# Side-chain changes in a minibinder against a FAS1 domain-containing protein

The target was a bacterial FAS1 domain-containing protein.

Target sequence: MIKATNYNILFFTLLMSTMGFAQKYTKTDSSEIARKWNKTTFYSSKSFAENIAEVPNFTILKKNLELGLSGKAIEDEEMVTVFAMTNNGYEELQSVKDSIFDITVAANRLAIIKYHVIPGRVDSHSIKKAVERTGGIAYFSTLQGVKLGAKEENGELYLVDSLGNTSMISATDFYHKNGIFHIVEGFVLPN

Starting binder sequence: MVDLSKMSPDEVIDYIKNMGLPKDIDPAEHVRELVKSAPEAVKEDIYDLHNELVIAAGAAKKQ

All structures and effects on binding described here were computed, and none was measured in the laboratory.

1. The starting design, which served as the first reference, received glutamine in place of Leu21 and methionine in place of Lys62. Leu21, in a loop, had no steady target contact, while Lys62, in helix 3, grazed target Thr134, Gly135 and Gly136. Predicted affinity declined sharply, and no reliable binding pose emerged. Losing a hydrophobic residue may have unsettled the binder's fold, or losing a charge may have mattered, but the two effects could not be separated.

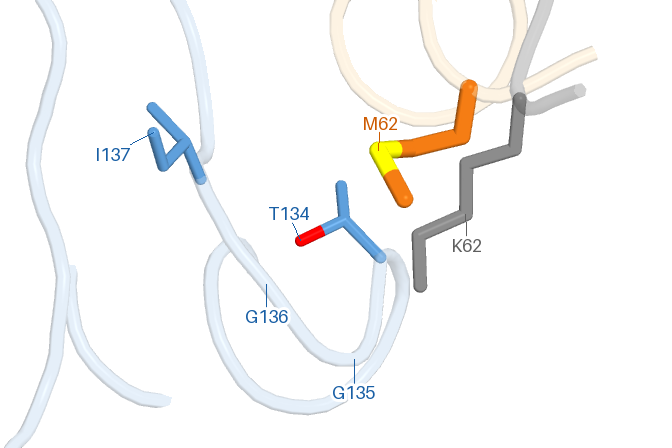
Methionine in place of binder Lys62 near target Thr134 to Ile137, with the old side chain gray, the new one orange and target residues blue. The close-ups each come from a single predicted structure, whose polar contacts are dashed; the text counts only contacts that most of the models share.

2. Alanine was put in place of Lys17 and methionine in place of Tyr47. Lys17, in helix 1, made no lasting target contact. Tyr47, in helix 3, packed against target Glu78, Met79, Pro119 and Gly120 and hydrogen-bonded to the Met79 backbone. The pair was predicted to be strongly destabilizing for binding. The complex could not be modelled with confidence. The tyrosine's extensive contacts made its loss the likelier cause, although this variant did not isolate it.

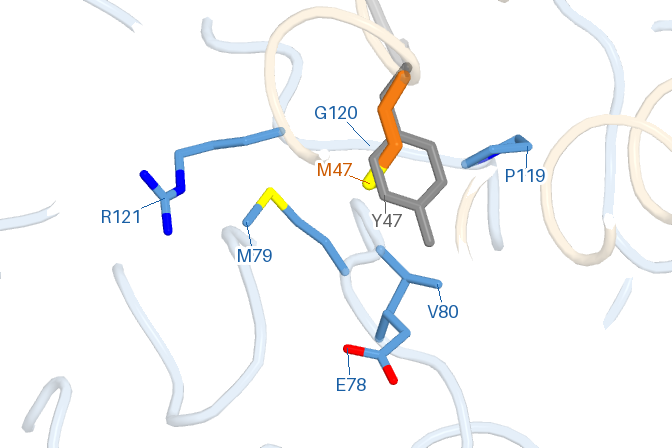
Methionine in place of binder Tyr47, overlaid on the reference pose near target Glu78, Met79, Pro119 and Gly120.

3. Glutamate was put in place of Lys61, a helix 3 residue with no steady target contact. The change rendered the binder stickier toward the target in the prediction, and this variant became the reference. The pose shifted, and Glu61 lightly touched target Lys147. A negative charge probably suited the surroundings of that lysine better than a positive one, even without a salt bridge.

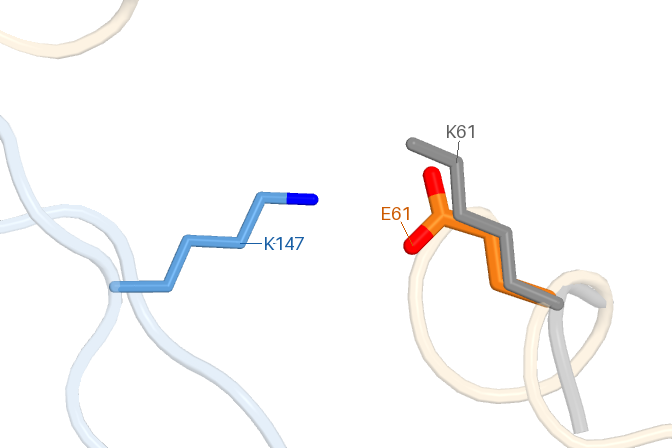
Glutamate in place of binder Lys61, shown with target Lys147.

4. Serine was put in place of His50, which hydrogen-bonded from helix 3 to target Ser141. With this change, the binder was predicted to bind far more loosely, and no dependable pose was found. Serine can also form hydrogen bonds, but it was probably too short to span the gap that the histidine ring had bridged.

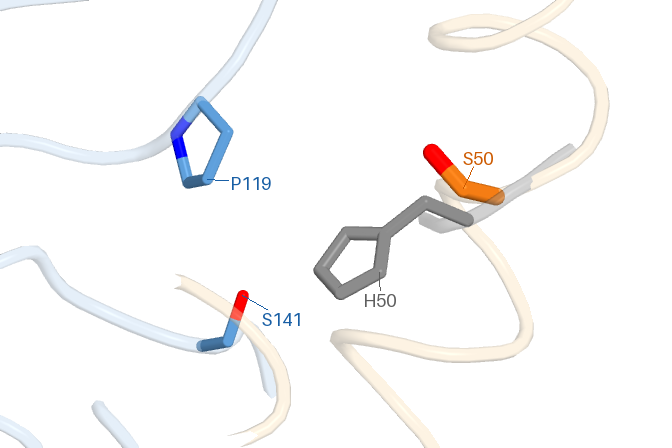
Serine in place of binder His50, overlaid on the reference pose near target Pro119 and Ser141.

5. Phenylalanine was put in place of Asp26, a loop residue that brushed target Thr142 and Gly145. Following the change, predicted binding was greatly reduced, leaving no credible pose. The faint original contacts did not explain so large a loss. A bulky, nonpolar ring may have fitted poorly in this loop or against the nearby target surface.

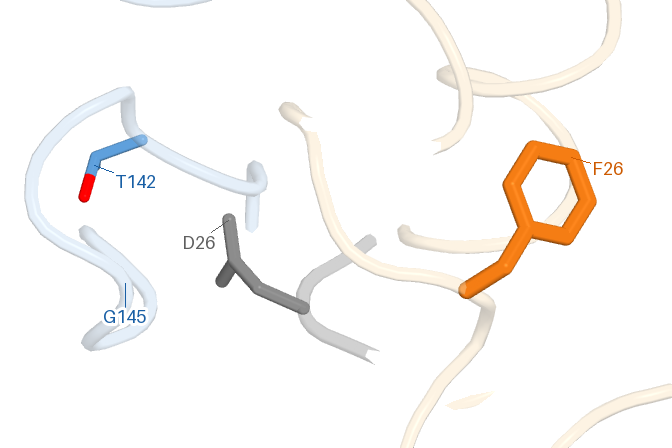
Phenylalanine in place of binder Asp26, overlaid on the reference pose near target Thr142 and Gly145.

6. Threonine was next put in place of the same Asp26, at the fringe of target Thr142 and Gly145. Binding was predicted to be roughly maintained, and the reference was kept. In a shifted pose, Thr26 packed against Gly145 and binder Pro27 against target Ser141, while binder Ile55 lost its packing on target Ala130. These gains and losses may have offset each other. The position apparently accepted a polar side chain without needing a negative charge.

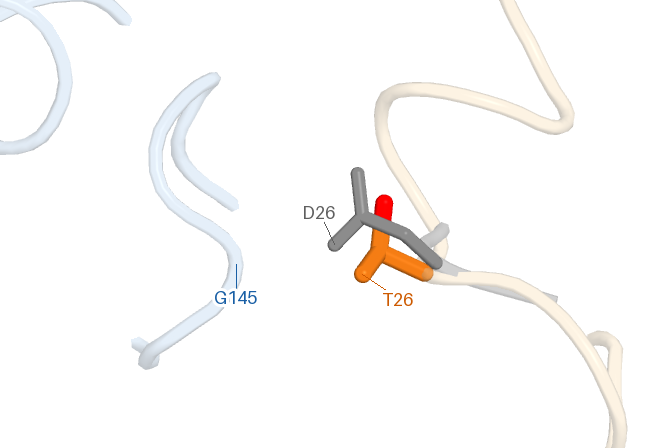
Threonine in place of binder Asp26 beside target Gly145, with the old binder overlaid on the new pose.

7. Tyrosine was put in place of Lys43, which formed a salt bridge from helix 3 to target Glu78. Computed affinity fell steeply, and the binder could not be confidently placed. An uncharged ring cannot reproduce that ion pair, so the loss probably reflected the missing charge, the added bulk, or both.

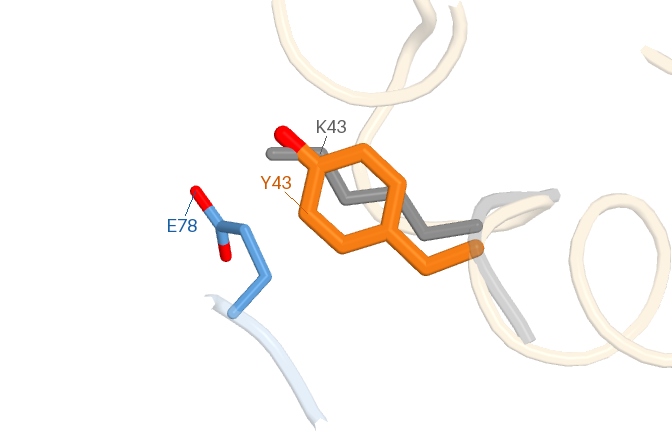
Tyrosine in place of binder Lys43, overlaid on the reference pose near target Glu78.

8. Methionine was put in place of Tyr47, this time alone. The tyrosine still lay against target Glu78, Met79, Pro119 and Gly120 and hydrogen-bonded to the Met79 backbone. The predicted effect on binding was severely destabilizing, again without a trustworthy pose. This change was therefore sufficient for a loss like that in variant 2. A flexible chain probably could not stand in for the broad, rigid ring and its hydroxyl.

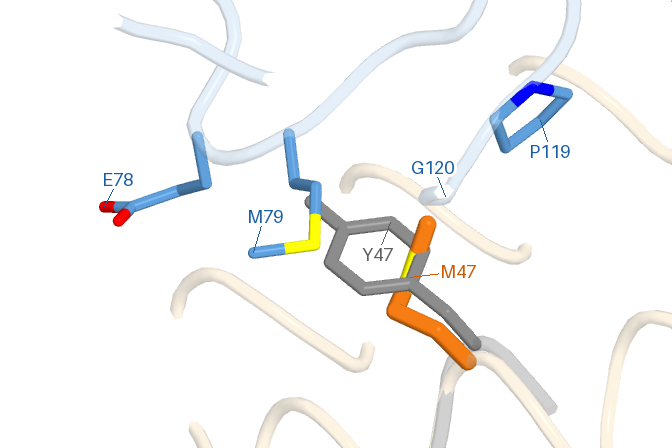
Methionine in place of binder Tyr47 as a single change, overlaid on the reference pose near target Glu78, Met79, Pro119 and Gly120.

9. Glutamate was put in place of Ala59, a helix 3 residue in marginal contact with target Thr134. The modelled binder was about as sticky toward the target as before, and the change was not retained. The longer Glu59 packed against Thr134 but formed no salt bridge. Extra contact at this edge evidently added little.

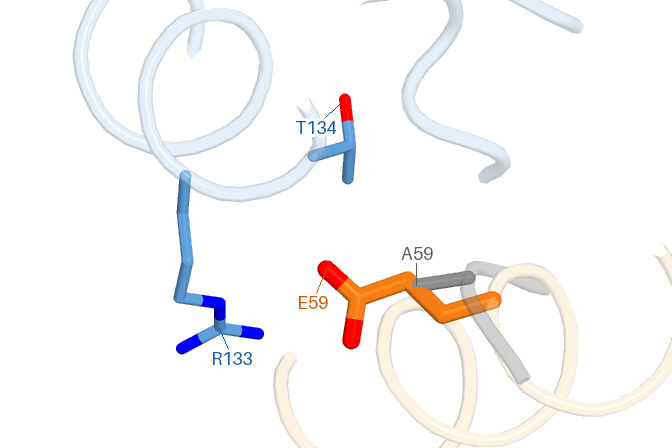
Glutamate in place of binder Ala59, shown with target Arg133 and Thr134.

10. Threonine was put in place of Pro27, which lay at the start of helix 2 and only skimmed target Ser141. The variant was expected to bind much more loosely, and it yielded no reliable pose. So light a contact did not account for the result. Proline restricts the backbone and may have held the junction of loop and helix in a shape that fitted the target.

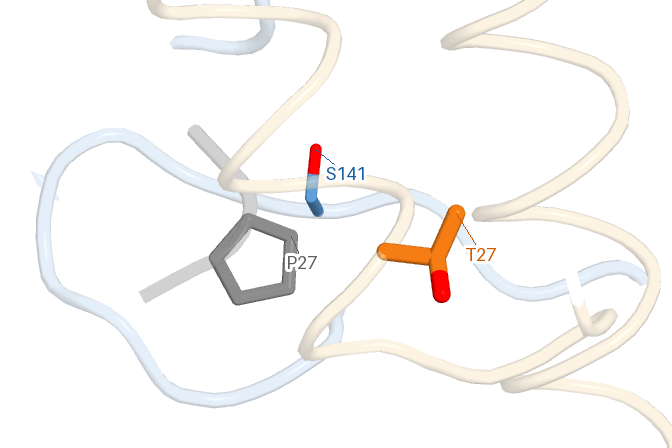
Threonine in place of binder Pro27, overlaid on the reference pose near target Ser141.

11. Glutamate was put in place of Gly58, in helix 3, which scarcely reached target Tyr139. Following the change, predicted binding was enhanced, and the variant became the reference. Glu58 packed against target Tyr139 and Lys147 and formed a salt bridge with the lysine. The pose shifted, and binder Ile55 no longer packed on target Ala130. The new packing and ion pair probably outweighed that loss, and replacing glycine may also have steadied the helix.

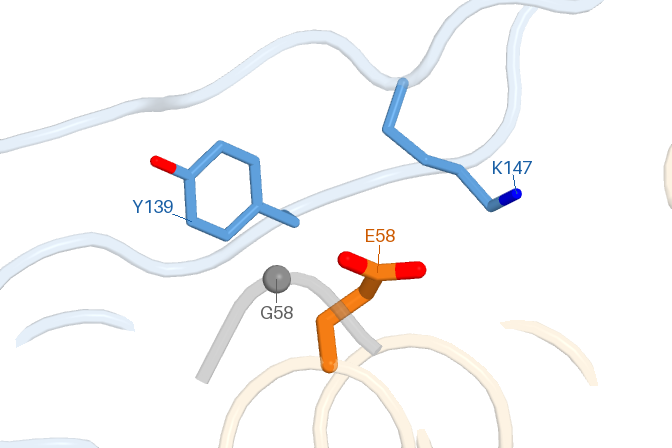
Glutamate in place of binder Gly58, shown with target Tyr139 and Lys147.

12. Threonine was put in place of Ser37 and arginine in place of Lys62. Ser37, in helix 2, had no steady target contact, whereas Lys62 by now packed against target Tyr139. With both changes applied, binding was predicted to be enhanced, and both were carried into the new reference. Thr37 still made no lasting contact. Arg62 kept the packing on Tyr139 and added a hydrogen bond to it, and binder Tyr47 regained packing on target Glu78. Arginine's flat, hydrogen-bonding end group plausibly suited the tyrosine, but neither change was tested alone.

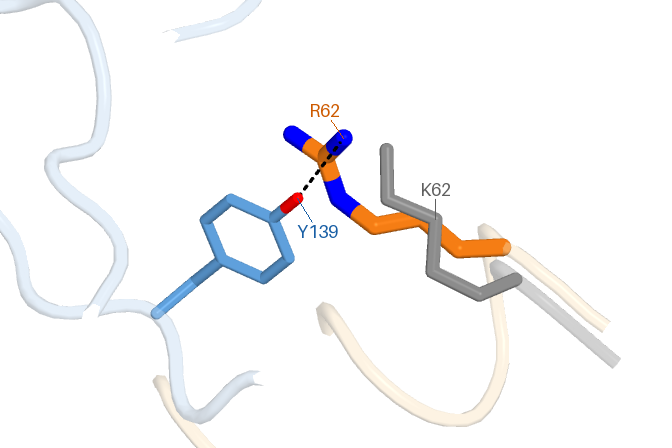
Arginine in place of binder Lys62, shown with target Tyr139.

13. Aspartate was put in place of Ala41 and valine in place of Tyr47, both in helix 3. Ala41 had no steady target contact. Tyr47 packed against target Glu78, Met79, Pro119 and Gly120, though now without its backbone hydrogen bond. Predicted affinity dropped markedly, and no convincing pose remained. Valine was probably too small to cover this patch, consistent with the methionine variants, although Asp41 may have contributed.

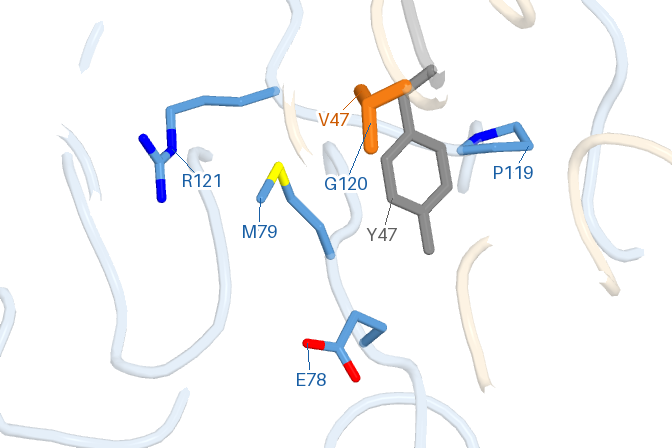
Valine in place of binder Tyr47, overlaid on the reference pose near target Glu78, Met79, Pro119 and Gly120.

14. Glutamate was put in place of Asp26 and valine in place of Leu49. Asp26 lightly touched target Thr142 and Gly145, and Leu49, in helix 3, made no stable target contact. The pair was about neutral for predicted binding and was not adopted. Glu26 grazed only Gly145, and Val49 stayed clear of the target. Binder Pro27 gained packing on target Ser141, while binder His50 lost its hydrogen bond to Ser141 and binder Asn51 its packing on target Phe140. That hydrogen bond thus seemed dispensable here, suggesting that the histidine's bulk had also mattered in variant 4.

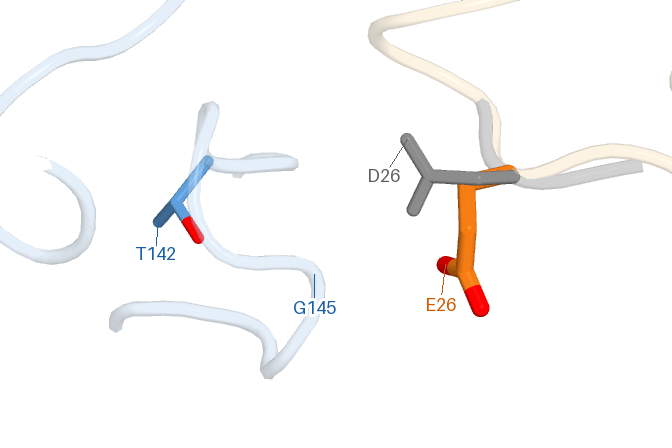
Glutamate in place of binder Asp26, shown with target Thr142 and Gly145.

15. Lysine was put in place of Glu40 and asparagine in place of Asp45, both in helix 3. Glu40 sat close to the like charge of target Glu78, and Asp45 had no steady target contact. The changes made the binder less sticky toward the target in the model, and the reference stood. Lys40 found no lasting partner, and Asn45 brushed target Tyr25. Binder Arg32 gained packing on target Glu77, but binder Ala28 lost its packing on target Leu143. Removing an apparent repulsion was not enough, and the contacts did not show which change caused the decline.

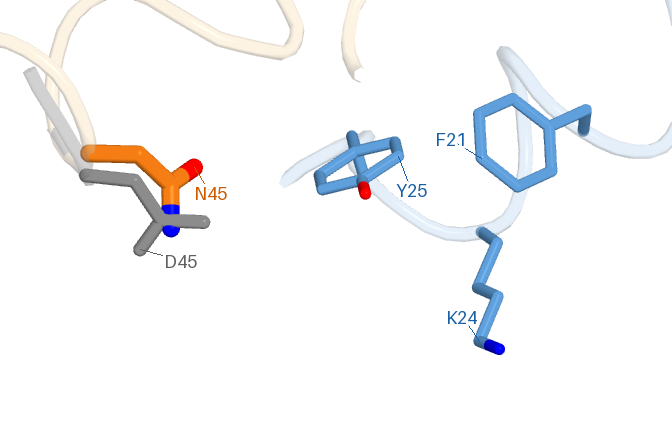
Asparagine in place of binder Asp45, shown with target Phe21, Lys24 and Tyr25.

16. Methionine was put in place of Val31, which packed from helix 2 against target Pro119. The variant was predicted to bind far more loosely and was set aside. Met31 held no steady target contact. Binder Ala28 also lost its packing on target Leu143, binder Tyr47 its packing on target Glu78, and binder His50 its hydrogen bond to target Ser141. The longer side chain probably did not fit the space valine had filled, disturbing how both helices sat on the target.

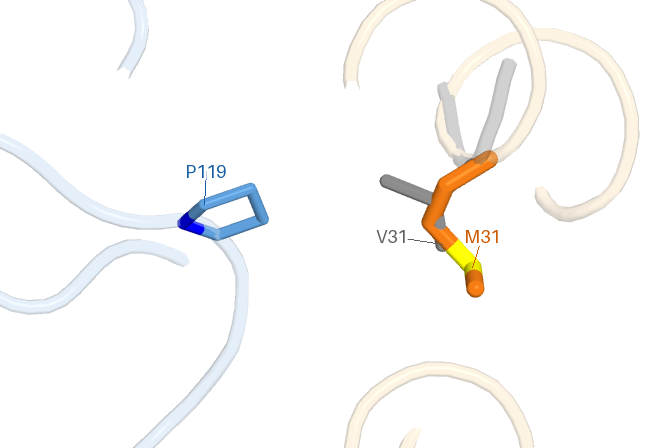
Methionine in place of binder Val31, shown with target Pro119.

The best design overall was variant 12, which carried Thr37, Glu58, Glu61 and Arg62. Its predicted binding was far better than that of the starting design, and its interface was modelled with confidence.

Final binder sequence: MVDLSKMSPDEVIDYIKNMGLPKDIDPAEHVRELVKTAPEAVKEDIYDLHNELVIAAEAAERQ

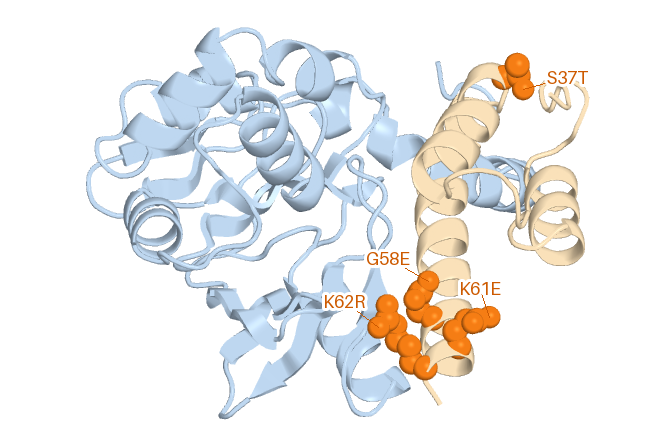
The whole final complex, with the target pale blue, the binder pale orange and the side chains that differ from the start as orange spheres.

For this target, the predictions favored a binder that covered the patch around target Pro119 with a compact hydrophobic residue at position 31 and a broad aromatic ring at 47, flanked by histidine at 50. Positive charge at 43 paired with target Glu78, and negative charges at 58 and 61 suited target Lys147. Arginine at 62 engaged target Tyr139, although its benefit was seen only together with Thr37. Other binder contacts were never varied: Arg32 and Glu44 formed salt bridges with target Glu77 and Arg121, Asn51 hydrogen-bonded to the target Pro119 backbone, and Val54 and Ile55 packed on target Phe140.

The predictions disfavored replacing binder Tyr47 with an aliphatic residue, lengthening Val31, shortening His50, exchanging Lys43 for an uncharged ring, or giving up Pro27. Binder position 26 tolerated threonine or glutamate but not phenylalanine. The modelled gains came from variants that changed the end of helix 3, facing target Tyr139 and Lys147, while leaving the central contact residues in place.